Designing a minibinder against a HicB family antitoxin

A tryptophan on a target helix, with acidic side chains close by, is the landmark of this site, which extends across neighbouring strands and loops. The target is a type II toxin-antitoxin system HicB family antitoxin from Chloroflexota, possibly just one domain of it, and the binder has 82 residues. Every structure and binding outcome here comes from computation, not measurement.

Target sequence: MTVLPVEDYLRRPYHIEIVASVDEDGDSGWVAEVRELQGCIAQGRTHDELFENVERAMTAWIDDALEAGDPVPEPHDEPSHSGRVLVRMPPWLHRDLVVAAQREGVSLNQLVVSLLAHGTGVMATGGAAPDRVAMTAEAR

Starting binder: NRIRKAMAVEFPGRIDVNFVVRLRDPSRPEPEYVGLRVAVDKATGRITRVDRWDPRRRRFVPDPLTELARGATLDELQALFN

The predicted pose of the binder on its target:
Amino acid sequence: MTVLPVEDYLRRPYHIEIVASVDEDGDSGWVAEVRELQGCIAQGRTHDELFENVERAMTAWIDDALEAGDPVPEPHDEPSHSGRVLVRMPPWLHRDLVVAAQREGVSLNQLVVSLLAHGTGVMATGGAAPDRVAMTAEAR
Amino acid sequence: NRIRKAMAVEFPGRIDVNFVVRLRDPSRPEPEYVGLRVAVDKATGRITRVDRWDPRRRRFVPDPLTELARGATLDELQALFN
């Protein structure tokens, strides 16, 4: 028996979000959405039925993507802690951050990390660069 | 656009059938996938309602396709997409 490509994907650790639901006829049940596979939705009257149907819904989703030549998203471990994030901001804030970083004698990245760490209550581990002036005073 | 049956749940008098719908998005290189829930009357085999999954609200919401699909069979609905 040949192993199908879908079966390989089904063994991967996709994240399944479950919510209780009541439909318009008043029937109660469960709904599952596979986080990485947008639009991959299953229903069940019980958890057992739900998970059987999750597998069917994933199979249909992945089969259709493969037949169309579309990419199948990989599951993500949450979080990877890469340290990389894209942030969009208004131009005035960008300008103010640049000016503040120059005044403090640090890179823009160092300044942003420090501000985020203060805002979250976490000290930046990689911010030990020598600081002759303003950074030391502000940290105190 | 494409539509594929994902699964079904049977209730007294009704079957709910979930479909995955693949939509083209001209502003993006990747397709968009949408989940539909279609209610079928077991006695007639005809569609009574179409709902769409709203991921932000985490619930099914009524879909305008109901008005076109009401009274059709599942085969007829699938033919509209393929």

Each round mutates the baseline, meaning the best binder so far, and is compared with it.

1. Q: For predicted binding, is E10Q/G35N an improvement or a regression?
A: A regression. Binder Q10 keeps the backbone hydrogen bond to target R45. Binder G35 only grazes target G39, whereas N35 hydrogen-bonds to its backbone and rests against I41. Meanwhile binder N18 loses its bond to the target's I41 backbone, so the added side chain may displace existing contacts.

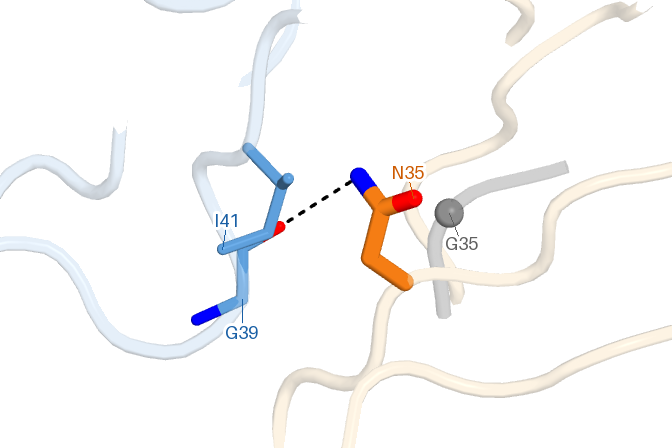
G35N beside target G39 and I41, with the old residue in gray, the new one in orange and target residues in blue. The close-ups each come from a single predicted structure, whose polar contacts are dashed; some don't hold up in repeat predictions, and the text doesn't count them.

2. Q: Can R2V/K5A be regarded as beneficial for engaging the target?
A: No, it is predicted to be detrimental. Binder R2 forms salt bridges with target D64 and E67, which valine cannot do. Position 5 hardly reaches target A60 as either lysine or alanine, so the lost charge pairing is the likelier cause.

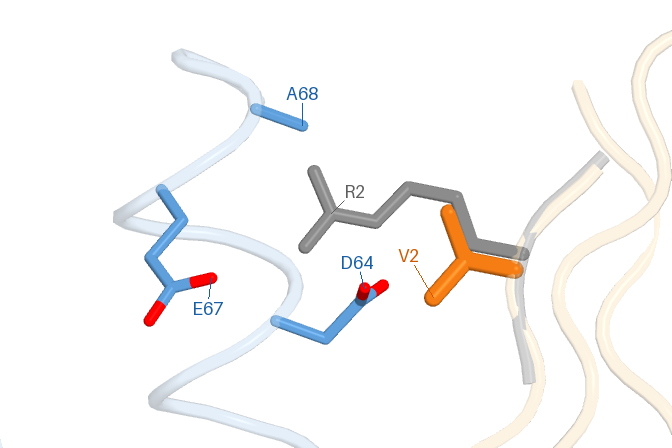
R2V near target D64, E67 and A68.

3. Q: Does M7N/R22Y leave the predicted affinity intact?
A: No, it actually increases, and this variant becomes the baseline. Binder M7 lies against target A42, Q43 and N53. N7 stays against A42 and N53 and adds hydrogen bonds to the backbone of I41 and Q43, suggesting that a small amide suits this exposed strand edge. Y22 gives up arginine's salt bridge to target D70, which binder R2 picks up. Neither mutation is tested alone.

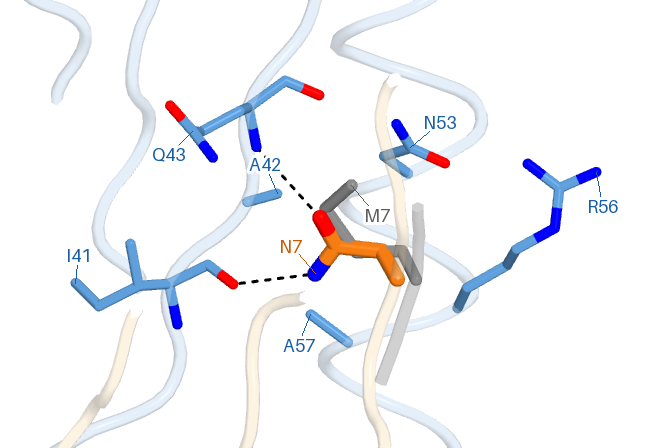
M7N among target I41, A42, Q43 and N53.

4. Q: Does R14Y/N18Q/D51F improve complementarity with the target?
A: No, predicted binding worsens. Binder R14 pairs with target D23, D25 and D27; tyrosine hydrogen-bonds to D23 and D27 but cannot offset their charge. Q18 keeps a hydrogen bond to target Q43, and F51 makes a new contact with target E24. Binder R37 and F60 both let go of Q43, which may add to the cost.

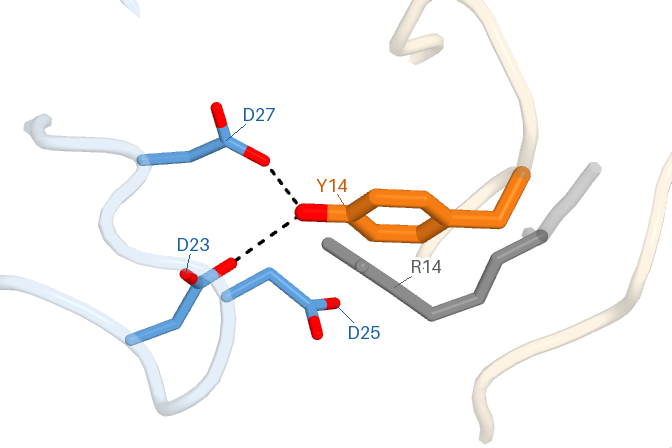
R14Y facing target D23, D25 and D27.

5. Q: If the budget only covers variants predicted to bind better, does V9Q/Y22H/E30Q qualify?
A: It doesn't; predicted binding falls sharply. Binder V9 sits against target Q43 and R45, while Q9 turns toward G44 and E49, and binder N7 loses its bond to the Q43 backbone. H22 gains hydrogen bonds to target D64 and D70, and position 30 has no stable contact either way. Losing a compact, strand-favouring valine may unsettle this stretch.

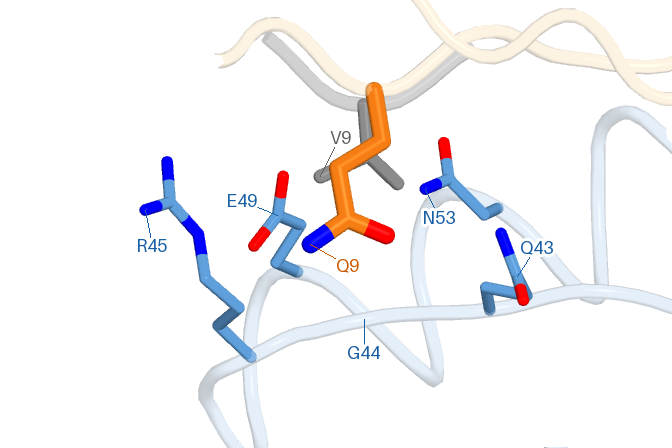
V9Q near target Q43, G44, R45 and E49.

6. Q: Does Y33R/R58G do anything to predicted binding?
A: Not really, it is neutral, and the baseline stays. Like tyrosine, binder R33 lies against target W61, and it adds salt bridges to D64 and D70. G58 loses most of arginine's contact with target V19, and binder N18 drops its hydrogen bond to target Q43. Gains and losses may cancel.

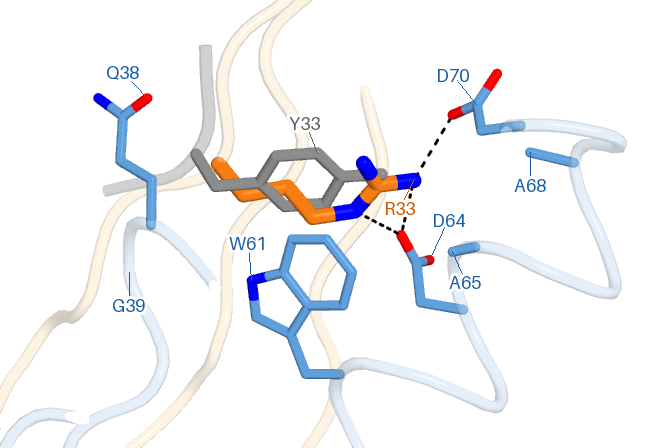
Y33R beside target W61, D64, A65 and D70.

7. Q: Is F11M/Y33L a step forward or back in modelled binding?
A: A large step back. Binder M11 touches target D27 and R45 as phenylalanine does, and L33 stays against target Q38 and W61, adding a backbone bond to Q38. These local contacts do not explain the drop. Elsewhere, binder N7, A8 and N18 lose hydrogen bonds to target Q43 or N53, hinting at a looser fit.

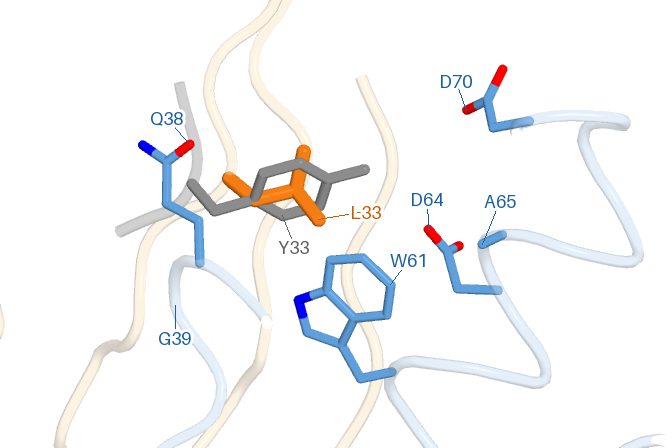
Y33L beside target Q38 and W61.

8. Q: Is R4M/A8L expected to benefit target engagement?
A: No, it is inconsequential in the prediction, and is not carried forward. Binder M4 keeps contact with target D64 but loses arginine's salt bridges to D64 and E67. L8 retains the bond to target N53, which uses the binder's backbone. The charge at position 4 appears dispensable in this setting.

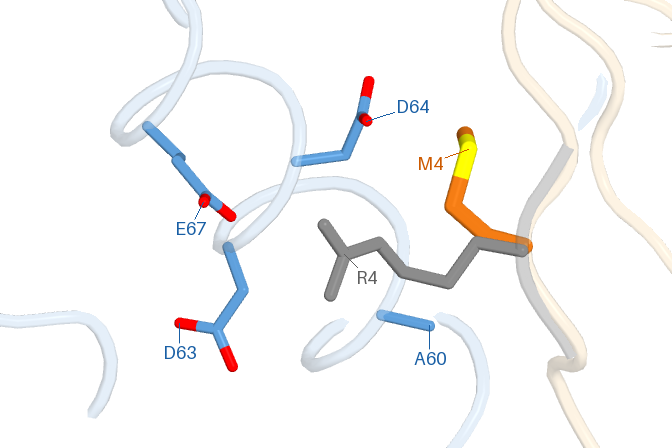
R4M near target A60, D63, D64 and E67.

9. Q: Is computed affinity preserved with E30L/E32I/R37F?
A: No, it drops steeply. Binder L30 and I32 only brush the target. F37 lies across target I41, A42 and Q43 but cannot make arginine's hydrogen bond to Q43. The binder shifts position, and its N7 loses the bond to the target's I41 backbone. The bulky ring may be prying the strands out of place.

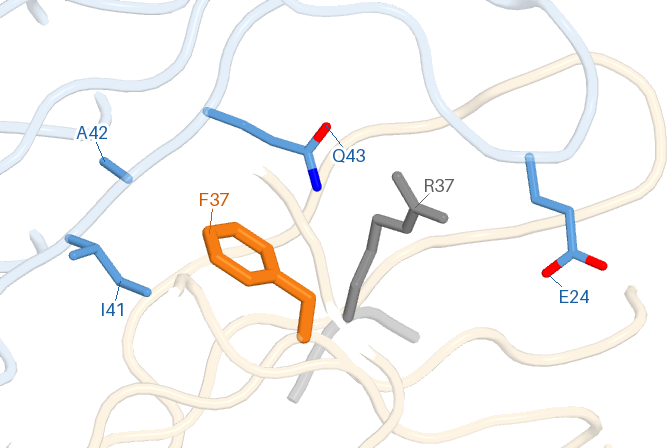
R37F against target I41, A42 and Q43.

10. Q: Does F11Y/W53R/R58W make for a better fit at the interface?
A: No, predicted binding is much worse. Binder W53 covers target V31, E33 and I41 and hydrogen-bonds to E33. Arginine forms a salt bridge with E33 but leaves V31, probably a poor trade for a broad ring over hydrophobic side chains. Y11 and W58 keep the partners of the residues they replace.

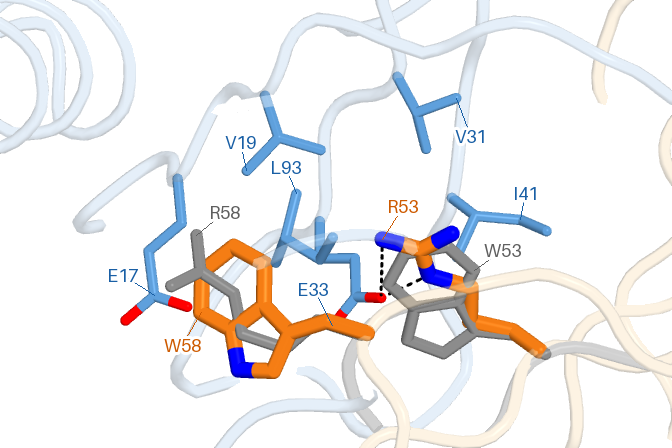
W53R and R58W near target V19, V31, E33 and I41, with the old binder overlaid on the new pose.

11. Q: Does E10Q/R14K/W53K earn a place on a budget reserved for predicted gains?
A: It doesn't; modelled binding goes far down. Binder Q10 keeps its backbone bond to target R45, and K14 still pairs with target D23, D25 and D27. K53, like arginine before it, bridges to target E33 and abandons V31. The repeated pattern points toward the missing tryptophan, though no variant isolates it.

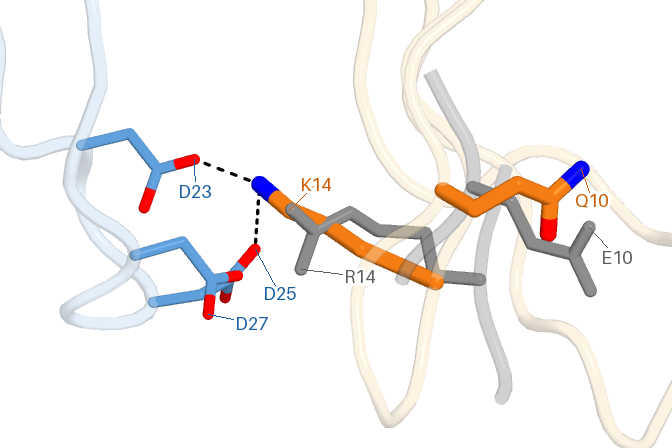
R14K and E10Q, with target D23, D25 and D27.

12. Q: Does R4N/A6Q have any effect on predicted binding?
A: Yes, it weakens it greatly. Binder N4 trades the salt bridges to target D64 and E67 for a hydrogen bond to the A60 backbone. Q6 puts a longer polar chain where alanine meets target A57, and binder A8 loses its bond to target N53. Since round 8 tolerates losing those salt bridges, crowding at position 6 is a plausible cause.

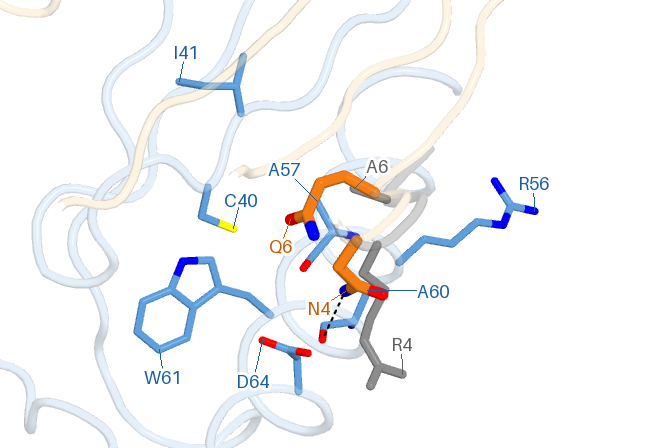
R4N and A6Q along target A57, A60 and D64.

13. Q: In modelled binding, is E10Q/D16A/N18Q an improvement or a regression?
A: A large regression. Binder A16 removes a negative charge close to target D23, which ought to help, and Q10 keeps its backbone bond. The longer Q18 reaches the backbone of target A42 and Q43, while binder N7 loses its own bond to Q43, so the amides may compete. E10Q features in each of rounds 1, 11 and 13, and cannot be cleared either.

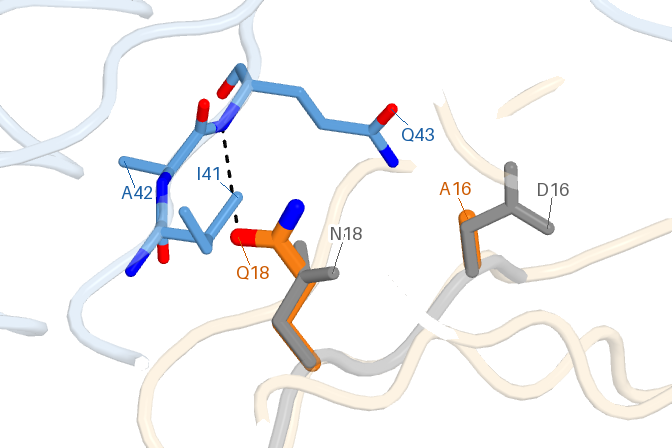
N18Q and D16A, with target I41, A42 and Q43.

14. Q: Can K5Q/Y22R/Y33R be counted as beneficial for binding?
A: Yes, it is predicted to be beneficial, and it becomes the baseline. Restored binder R22 touches target A68 and pairs with D64. R33 lies along target W61 and A65 and bridges to D64 and D70, while binder R2 withdraws from those acids. Q5 stays marginal near target A60. Y33R is neutral alongside R58G in round 6, so the gain may depend on the combination.

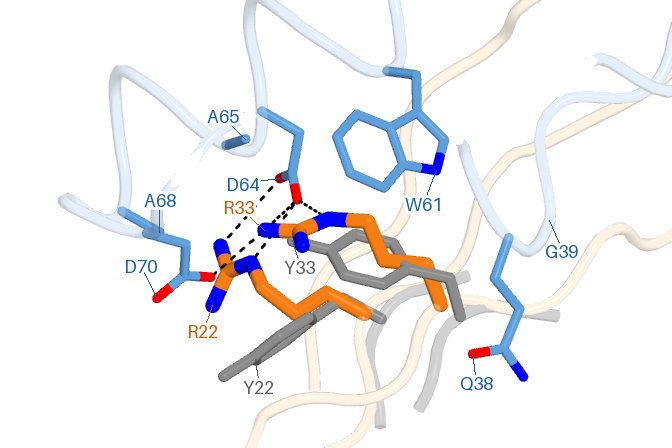
Y33R and Y22R among target W61, D64, A68 and D70.

15. Q: Does N18Y/R37S leave the expected affinity intact?
A: No, predicted affinity drops. Binder Y18 hydrogen-bonds to target Q43, but S37 loses arginine's hold on that residue, probably because it is too short. Binder N7 and F60 also lose contacts with Q43, so the new bond seems not to make up for the disturbance around it.

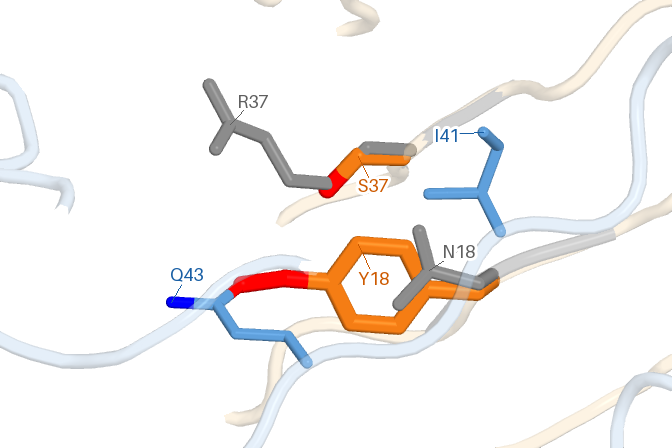
N18Y and R37S beside target I41 and Q43.

16. Q: Does I15A/V34I improve complementarity at the interface?
A: No, predicted binding is essentially unchanged, and the baseline stands. Binder position 15 has no lasting target contact, and position 34 only skims target G39 as valine or isoleucine. Both appear peripheral to the interface.

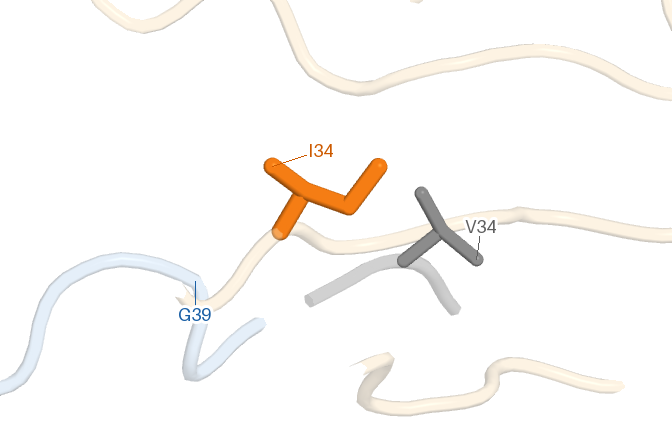
V34I near target G39.

17. Q: With funds only for predicted improvements, does R24Q/F60L qualify?
A: It doesn't; computed binding is flat, so it is set aside. Binder Q24 loses the salt bridge to target D70, and L60 largely retreats from target V31, I41 and Q43. Binder R33 still pairs with D70 and W53 still covers V31 and I41, which may explain the tolerance.

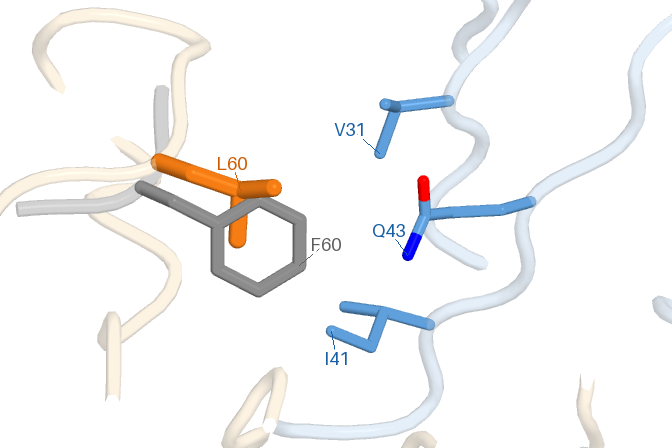
F60L near target V31, I41 and Q43.

The best design overall is the round 14 variant, which differs from the start by K5Q/M7N/Y33R. It is predicted to bind far better than the starting binder, with a confidently modelled interface.

Final binder: NRIRQANAVEFPGRIDVNFVVRLRDPSRPEPERVGLRVAVDKATGRITRVDRWDPRRRRFVPDPLTELARGATLDELQALFN

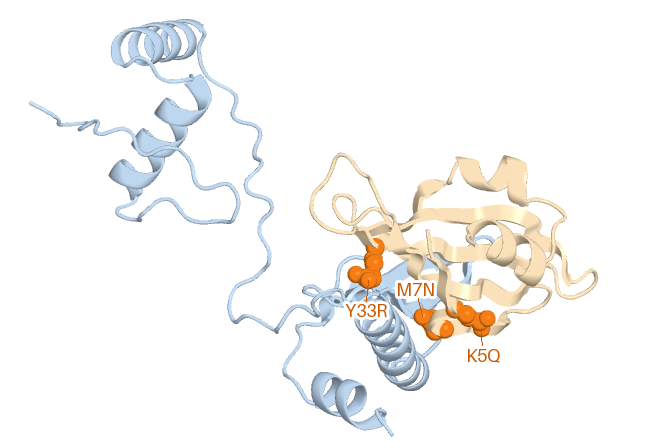
The whole final complex, with the target in pale blue, the binder in pale orange and the side chains that differ from the start as orange spheres.

What does this target want from a binder? Along the target's I41 to R45 stretch and the adjoining helix, the predictions favor compact side chains: alanine at binder position 6, asparagine at 7 to hydrogen-bond with the target backbone, and valine at 9. Around target Q43 they favor keeping binder N18 and R37. They also favor a broad aromatic, binder W53, over target V31 and I41, and positive charge facing the acidic patches: binder R14 at target D23 and D25, and binder R22 and R33 at target D64 and D70, with R33 also lying against W61. Binder positions 8, 15, 24, 34 and 60 look more forgiving.

The predictions discourage replacing binder W53 with a charged chain, enlarging positions 6, 9 or 18, and adding a contact at the expense of the hydrogen bonds around target Q43. Because every round combines mutations, these preferences for individual positions remain inferences.